The starting design is a nanobody that sets all three CDR loops against its target, an ankyrin repeat domain-containing protein from Enterobacteriaceae.

Target sequence: MDLVMSLLQKGLLEKALDLAISESFFNATSPDGIKNALKAGYDINAVHNNGDNALFSCRTLEAMDCLLSYGINIHHINGHGRNALFHQKKPEILKKLIELGLDTSHTDTNGYTCIFEHYRNAEGLTELINAGCDINHIDKKGRNILFLPLSPEVLSVAIDAGCNVNQIDHSGKGFIDNVYDYELHDIILSHIDRFDRRTLHVDFCNLDSAFFLYYLTEHGFKIELNKGYFTI

Starting nanobody: EVQLVESGGGLVQTGGSLRLSCTASGSIVDLSDMGWYRQVPGTQYELVAGIDPFGDATYEDSVKGRFTISRDNAKNTLYLQMNSLKPEDTGMYYCAGKDALTSEWSWGQGTQVTVSS

Structure prediction before any mutation:
């Protein structure tokens, strides 16, 4: 009984240690976590989750430099067809990856480029734009980044970078057809002269979107609700 | 910190319907991919339905045509409409969402669905 309990406790402790080593390797903040994992037998190119190596998820430049010094594959492609630019969010890490020569035009299995992962990350998106990423890249359904639920800061960055505010997806909708965030409404209205006048195809209307849609009708847009016309 | 709270589970007869809801709350709520997972007793977790930031849905084959996932970004709420329920749909249903800023996943505590024959 005592031996069986000792083996079970040892098995639980070994599991906990392996989880801690995995966390310290893939989400490394310092060289120590990386070095400890290598001593425990990790391959520098070990993968987790959907085929990500540690370059995808390391948290600091210091950790990234350590991974590089051990020869991590910088051009690794995960199970979704993505390189590390899709997953890294910090502008200083993105800048370093770009300097290392990662392909900023690489598309994943859905036809997205890395900019599509930064729709809430204005600083990261700015770094990618400065590196020559195409702000007007269109996915397989005809959508640019504006069709994502943007932060206000990202919307401003994208407009200033020349993103096509008049992009129409394969269903005939533009990004303003279904925008419900009032902070985005204000930004859209401040740039209203850039928008082509057309009929919007709106799925539903709440109080905030009613004010936005009404104001658009004052500027020559027409509104078509999913179950009928709605014009103020 | 994002917190996910499921509701709408319960006991229902075969052929019945339930609608699960999952509300996200916290100081800053910004979820990209969201989904419903279930654990059938004695089995691993399985993805039931997922929805991406564009609103495009994916479904496990066994629920396709019977279940509909949707999200209301204004309310930070994820829904799962479950129609034509079968006893094999019995299990604990979990809401999960990926933080758009950190890429980390948050999980709810689960809501029980029990389908009687």
């Amino acid at each position: 009984m005592d031996l069986v309990m000792s083996l079970l406790q040892k098995g639980l402790l070994e599991k906990a240690l392996d989880l801690a080593i995995s966390e310290s390797f893939f989400n490394a903040t310092s060289p120590d976590g990386i070095k400890n994992a290598l001593k425990a037998g990790y391959d520098i190119n070990a993968v987790h989750n959907n085929g990500d190596n540690a370059l995808f998820s390391c948290r600091t430049l210091e950790a990234m430099d350590c991974l590089l010094s051990y020869g991590i594959n910088i051009h690794h492609i995960n199970g979704h067809g993505r390189n590390a630019l899709f997953h890294q969010k910090k502008p200083e890490i993105l800048k370093k990856l770009i300097e290392l020569g990662l392909d900023t035009s690489h598309t994943d299995t859905n036809g997205y480029t890395c900019i599509f992962e930064h729709y809430r990350n204005a600083e990261g998106l700015t770094e990618l734009i400065n590196a020559g990423c195409d702000i007007n890249h269109i996915d397989k359904k005809g959508r640019n980044i504006l069709f994502l639920p943007l932060s206000p800061e990202v919307l401003s960055v994208a407009i200033d970078a020349g993103c096509n505010v008049n992009q129409i997806d394969h269903s005939g909708k533009g990004f303003i057809d279904n925008v419900y965030d009032y902070e985005l409404h204000d930004i859209i209205l401040s740039h209203i002269d850039r928008f082509d006048r057309r009929t919007l195809h709106v799925d539903f209307c709440n109080l905030d979107s009613a004010f936005f849609l009404y104001y658009l009708t004052e500027h020559g847009f027409k509104i078509e609700l999913n179950k009928g016309y709605f014009t103020i | 910190e994002v917190q996910l709270v499921e509701s709408g589970g319960g006991l229902v007869q075969t052929g019945g319907s339930l609608r699960l809801s999952c509300t996200a709350s916290g100081s800053i709520v910004d979820l990209s991919d969201m989904g419903w997972y279930r654990q059938v007793p004695g089995t691993q977790y399985e993805l039931v339905a997922g929805i991406d930031p564009f609103g495009d849905a994916t479904y496990e084959d066994s629920v396709k045509g019977r279940f509909t996932i949707s999200r209301d970004n204004a309310k930070n709420t994820l829904y799962l409409q479950m129609n034509s329920l079968k006893p094999e749909d019995t299990g604990m249903y979990y809401c999960a969402g990926k933080d758009a800023l950190t890429s980390e996943w948050s999980w709810g505590q689960g809501t029980q669905v029990t389908v009687s024959s």

Numbering is sequential along each chain, without an antibody scheme. All structures and outcomes are computed, and none has experimental confirmation.

In CDR1, Asp30 forms a salt bridge with target Arg120. In CDR2, Pro53 and Phe54 rest on a largely hydrophobic target patch, while Asp56 pairs with target Lys141 and Arg143. In CDR3, Ala100 and Leu101 lie against target Arg120, Glu104 pairs with target Arg59, and Lys98 sits near the like charge of target Arg82. Each variant is compared with the baseline, the best design up to that point.

## Position 101

When p.Leu101Asp is applied, predicted binding stays about the same, and the baseline stands. In CDR3, Leu101 packs against target Arg120, whereas aspartate only grazes target Lys89 and forms no salt bridge with either. The leucine's packing therefore seems to contribute little.

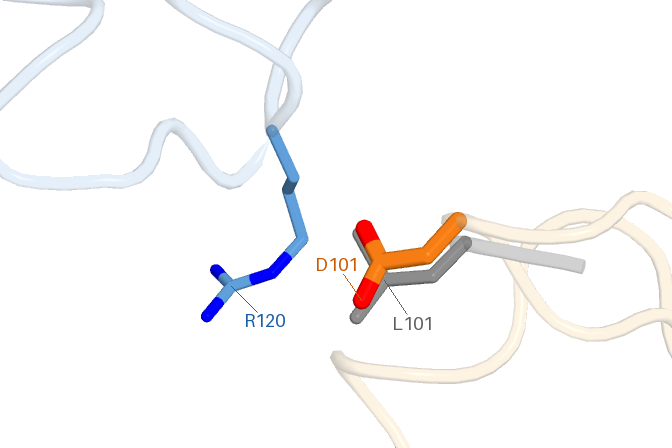
The p.Leu101Asp swap beside target Arg120, with the old side chain gray, the new one orange and target residues blue. Here and below, any dashes link polar atoms that lie close in one sampled model; some don't hold up in repeat predictions, and the text doesn't count them.

## Positions 54 and 98

As a result of p.Phe54Leu and p.Lys98Arg together, predicted affinity is gained, and this variant becomes the baseline. Phe54 touches target Tyr112, Phe116, Arg143, Phe147 and Leu148; the smaller leucine keeps only Arg143 and Leu148. Arg98 lies near positive target Arg82 and Lys89, but adds packing on His87 and a salt bridge to Glu117.

Elsewhere, binder Asp33 pairs with target Arg82, binder Asp52 hydrogen-bonds to target Tyr112, and framework Tyr45 meets target Asn49. This comparison cannot divide the credit between the swaps.

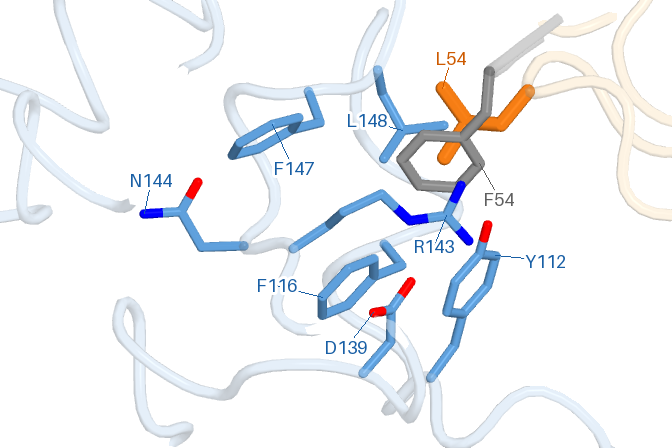
The p.Phe54Leu swap among target Tyr112, Phe116, Arg143, Phe147 and Leu148.

## Position 33

The modelled grip of the p.Asp33Tyr variant loosens, so the baseline holds. Tyrosine in CDR1 packs on target His80 but gives up the salt bridge to Arg82, and binder Arg98 slips off target His87. The aspartate's charge pair appears worth more than the new packing, despite the nearby negative charge of target Glu117.

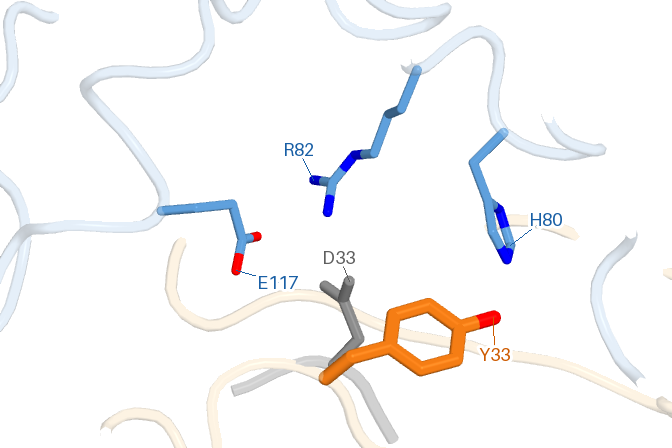
The p.Asp33Tyr swap near target His80, Arg82 and Glu117.

## Position 98

Against the baseline, predicted binding of the p.Arg98Lys variant is judged far worse, and arginine stays. Arg98 engages target His87 and Glu117, but with lysine the nanobody has no reliable pose. Positive charge alone is evidently insufficient, and arginine's longer reach and flat guanidinium group may matter. This reversal isolates Arg98 as important alongside Leu54, without showing whether leucine improves on phenylalanine.

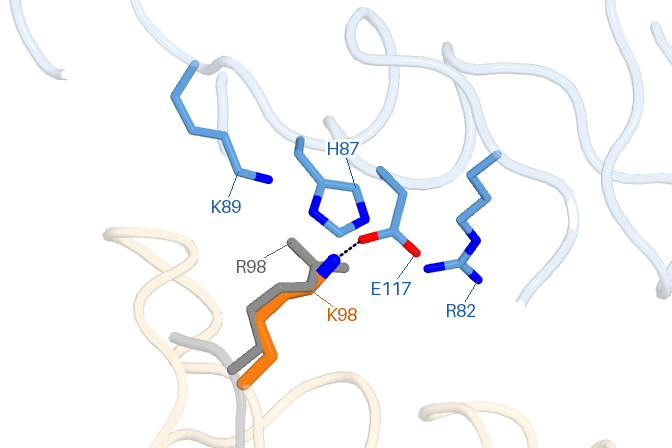
The p.Arg98Lys swap with target Arg82, His87, Lys89 and Glu117.

## Position 54

The p.Leu54Gln variant is predicted to bind far worse and is dropped. Leu54 packs against target Arg143 and Leu148, while the glutamine variant cannot be placed with confidence. A polar amide is probably a poor match for this largely hydrophobic patch.

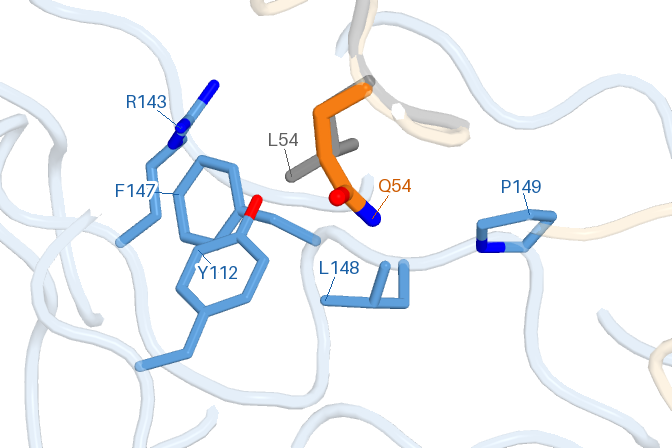
The p.Leu54Gln variant laid onto the earlier design's pose, near target Tyr112, Arg143, Phe147, Leu148 and Pro149.

## Position 103

When p.Ser103Gln is applied, binding should weaken sharply, so serine stays. In CDR3, Ser103 hydrogen-bonds to the backbone of target His87 and nestles against His87 and Lys89. Glutamine yields no dependable pose; although it can form hydrogen bonds, it may be too long to make this one.

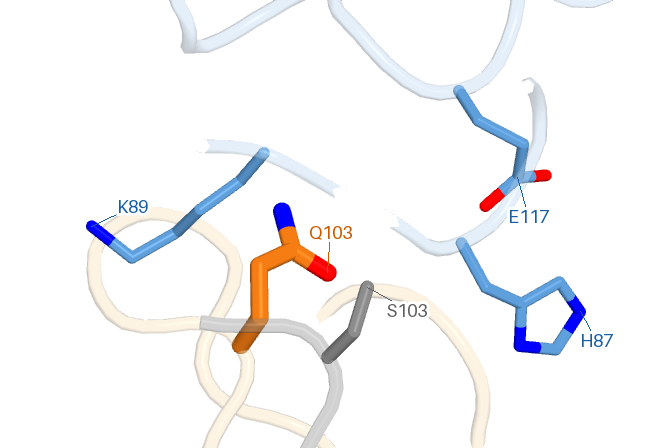
The p.Ser103Gln swap near target His87, Lys89 and Glu117.

## Position 53

With p.Pro53Thr, computed affinity is lost, and the baseline remains. Both residues pack on target Tyr119 and Pro149, so the local contacts do not explain the loss. Farther off, binder Ser103 loses its packing on target His87, while framework Tyr37 meets target Asn49. Proline's rigid ring may help shape CDR2.

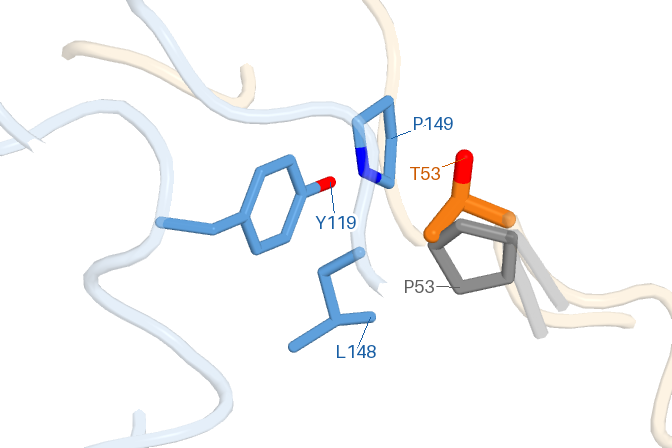
The p.Pro53Thr swap against target Tyr119, Leu148 and Pro149.

## Position 103

The predicted grip of the p.Ser103Ala variant loosens greatly, and the swap is discarded. Alanine removes just the hydroxyl that bonds to the backbone of target His87, yet no convincing pose remains. Since added bulk cannot be the cause, the hydrogen bond itself seems important.

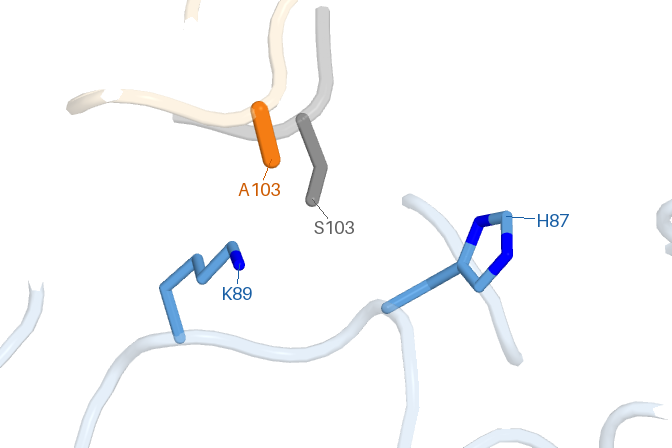
The p.Ser103Ala swap beside target His87 and Lys89.

## Position 30

The p.Asp30Trp variant is judged a worse binder in the prediction, leaving the baseline in place. Tryptophan packs on target Arg120, replacing the aspartate's salt bridge. Binder Asp56 gains contact with target Asn110, but binder Tyr45, Ser103 and Trp105 lose packing on target Asn49, His87 and Asn50, respectively. Arg120 seems better served here by an opposite charge than by an aromatic ring.

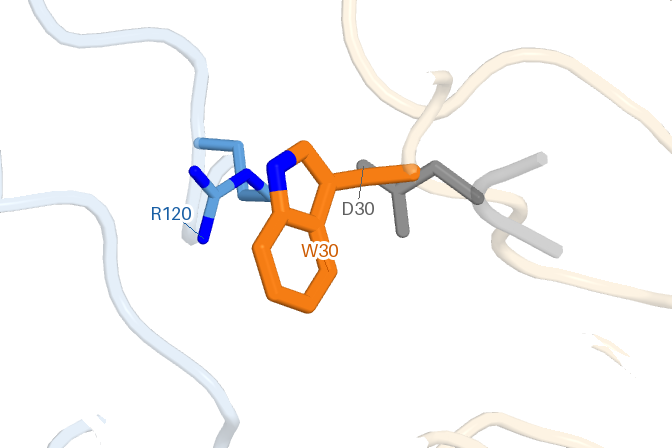
The p.Asp30Trp swap beside target Arg120.

## Position 99

The p.Asp99Ser variant is expected to bind better and becomes the baseline. Asp99 in CDR3 has no consistent target contact, and serine merely brushes target Lys89, so any benefit is probably indirect. Binder Val29 gains a backbone hydrogen bond to target Tyr119 and packing on Pro149, while binder Tyr45, Glu104 and Trp105 lose packing on target Asn49, Arg59 and Asn50. The nanobody may be settling toward its CDR1 side.

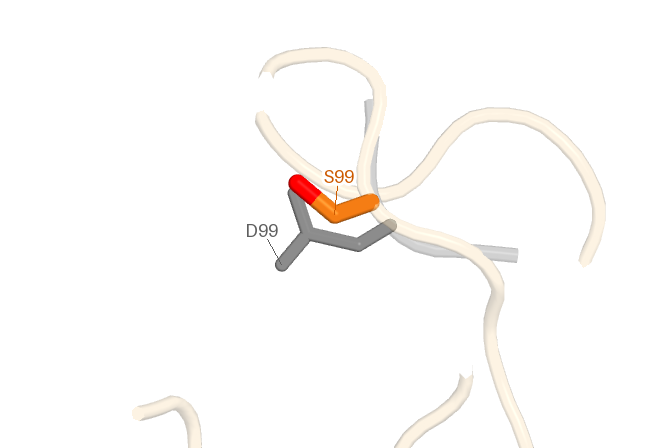
The p.Asp99Ser swap, with no target residue close enough to be drawn.

## Position 53

When p.Pro53Tyr is applied, binding should weaken greatly, so proline is kept. In this baseline Pro53 touches target Tyr119, Leu148 and Pro149. Tyrosine retains only Pro149, and a new contact between framework Leu47 and target Asn50 does not compensate. Together with the threonine result, this suggests that the site suits proline's compact, rigid shape.

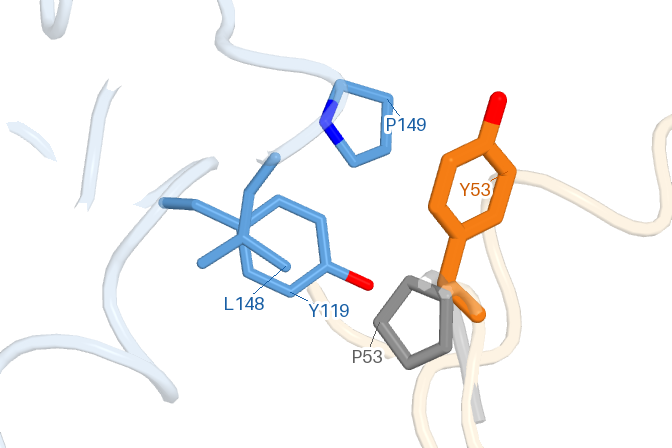
The p.Pro53Tyr swap with target Tyr119, Leu148 and Pro149.

## Position 103

As a result of p.Ser103Gly, predicted affinity falls, and the baseline is unchanged. Glycine loses the hydrogen bond to target His87 and only skims His87 and Lys89. Binder Asp52 also loses a hydrogen bond to target Asn110, while binder Leu101 picks up target Asn121. The loss again points to the hydroxyl. The contacts do not explain why it is milder than with alanine, which was tried on an earlier baseline.

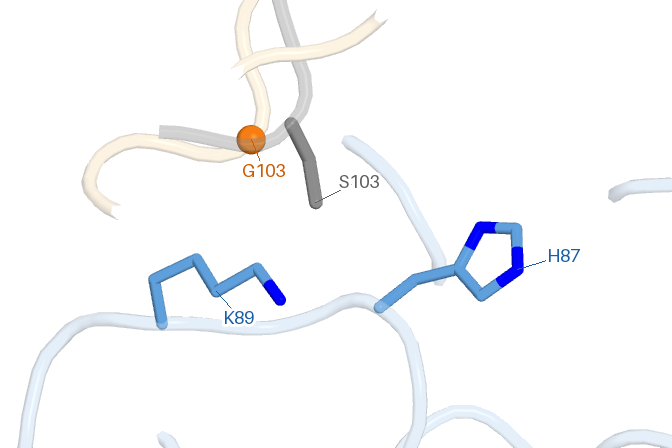
The p.Ser103Gly swap near target His87 and Lys89.

## Position 104

The modelled grip of the p.Glu104Lys variant tightens, making it the baseline. Reversing this CDR3 charge trades a salt bridge with target Arg59 for one with target Glu23. Arg59 now hydrogen-bonds to the backbone of binder Thr102, while binder Ser32 loses packing on target Tyr119. The gain may come from engaging both Glu23 and Arg59.

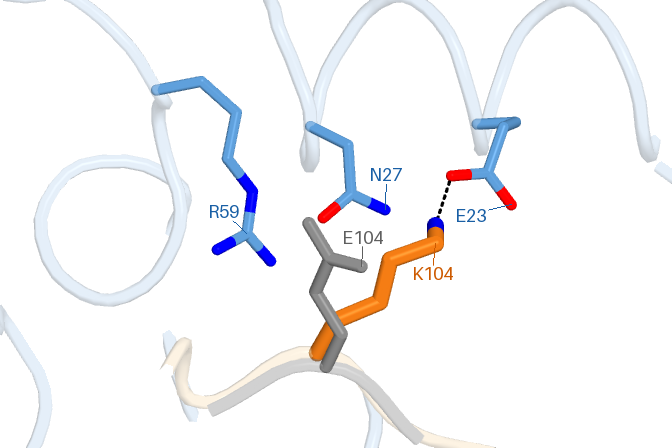
The p.Glu104Lys swap among target Glu23, Asn27 and Arg59.

## Position 98

Predicted binding of the p.Arg98Ile variant is judged far worse, so Arg98 remains. Isoleucine still packs on target His87 and avoids the like charges of Arg82 and Lys89, but it cannot pair with Glu117. At target Tyr119, the backbone hydrogen bond from binder Leu31 gives way to packing by binder Ser32. The lost polar contacts apparently outweigh any relief from repulsion.

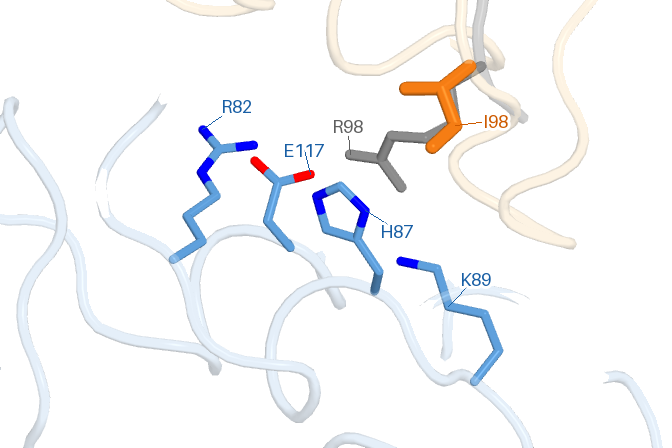
The p.Arg98Ile swap near target Arg82, His87, Lys89 and Glu117.

## Position 103

The p.Ser103Leu variant is expected to bind far worse and is set aside. Serine packs on target His87 and bonds to its backbone, whereas leucine leaves the nanobody without a credible pose. It lacks the hydroxyl and adds bulk, consistent with a need for a small hydrogen-bonding side chain.

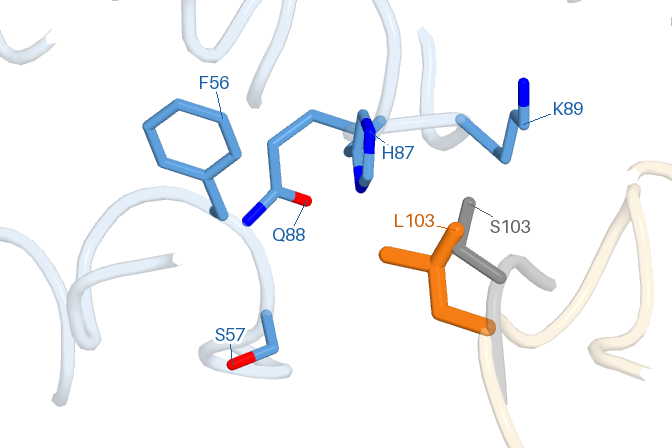
The p.Ser103Leu swap among target Phe56, Ser57, His87, Gln88 and Lys89.

## Position 98

When p.Arg98Leu is applied, binding should weaken, and the baseline stands. Like isoleucine, leucine keeps target His87, forfeits the Glu117 salt bridge and brings the same exchange at Tyr119. The contacts do not explain its smaller penalty. Across lysine, isoleucine and leucine, the likely lesson is that arginine succeeds by combining packing with a well-placed charge.

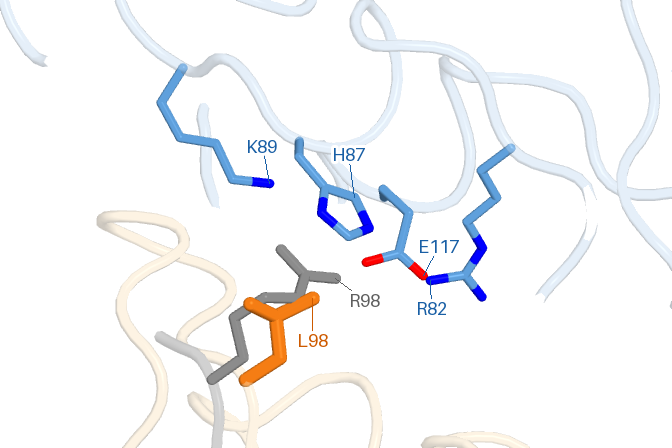
The p.Arg98Leu swap with target Arg82, His87, Lys89 and Glu117.

## Position 52

As a result of p.Asp52Thr, predicted affinity is gained, and the swap is carried forward. Asp52 in CDR2 hydrogen-bonds to target Asn110 and Tyr112. Threonine keeps the bond and packing with Tyr112, and binder Asp56 now packs on Asn110. A neutral hydroxyl may be cheaper to bury against the ring than a carboxylate, though the contacts alone do not establish this.

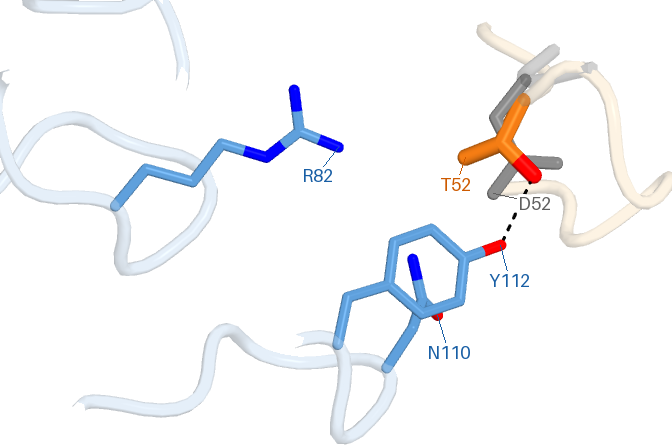
The p.Asp52Thr swap near target Arg82, Asn110 and Tyr112.

## The resulting design

The best design overall carries p.Asp52Thr, p.Phe54Leu, p.Lys98Arg, p.Asp99Ser and p.Glu104Lys. It is predicted to bind far better than the start, with a confidently modelled interface.

Final nanobody: EVQLVESGGGLVQTGGSLRLSCTASGSIVDLSDMGWYRQVPGTQYELVAGITPLGDATYEDSVKGRFTISRDNAKNTLYLQMNSLKPEDTGMYYCAGRSALTSKWSWGQGTQVTVSS

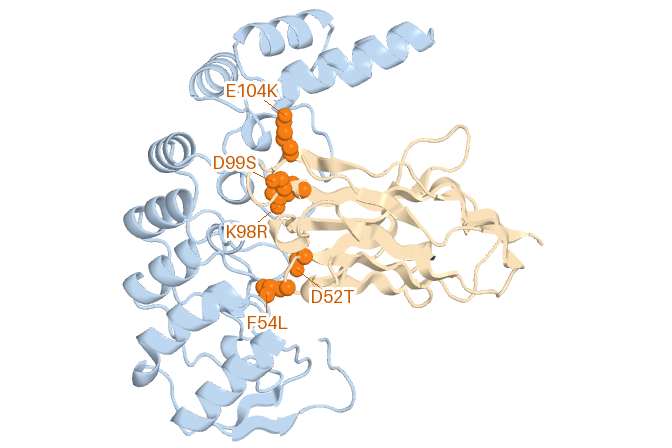
The whole final complex, with the target pale blue, the binder pale orange and side chains that differ from the start as orange spheres.

## What the target wants

In CDR3, the predictions favor arginine at binder position 98, reaching target His87 and Glu117, and serine at 103, bonding to the His87 backbone. Every replacement tried for these two fares worse. Serine is preferred to aspartate at 99, while 101 tolerates leucine or aspartate. Lysine is preferred to glutamate at 104, although its Glu23 salt bridge is absent from the final model and the bond from binder Thr102 to target Arg59 persists.

In CDR2, they favor threonine at 52 against target Tyr112, proline at 53 and a hydrophobic side chain at 54. In the final model, Leu54 reaches all the target residues that phenylalanine originally touched. Binder Asp56 retains its salt bridges to target Lys141 and Arg143, though it is never varied. In CDR1, the favored residues are aspartates at 30 and 33, facing target Arg120 and Arg82.

The predictions argue against trading those CDR1 salt bridges for aromatic bulk, replacing the proline at 53, placing a polar amide at 54, or treating lysine as interchangeable with arginine at 98.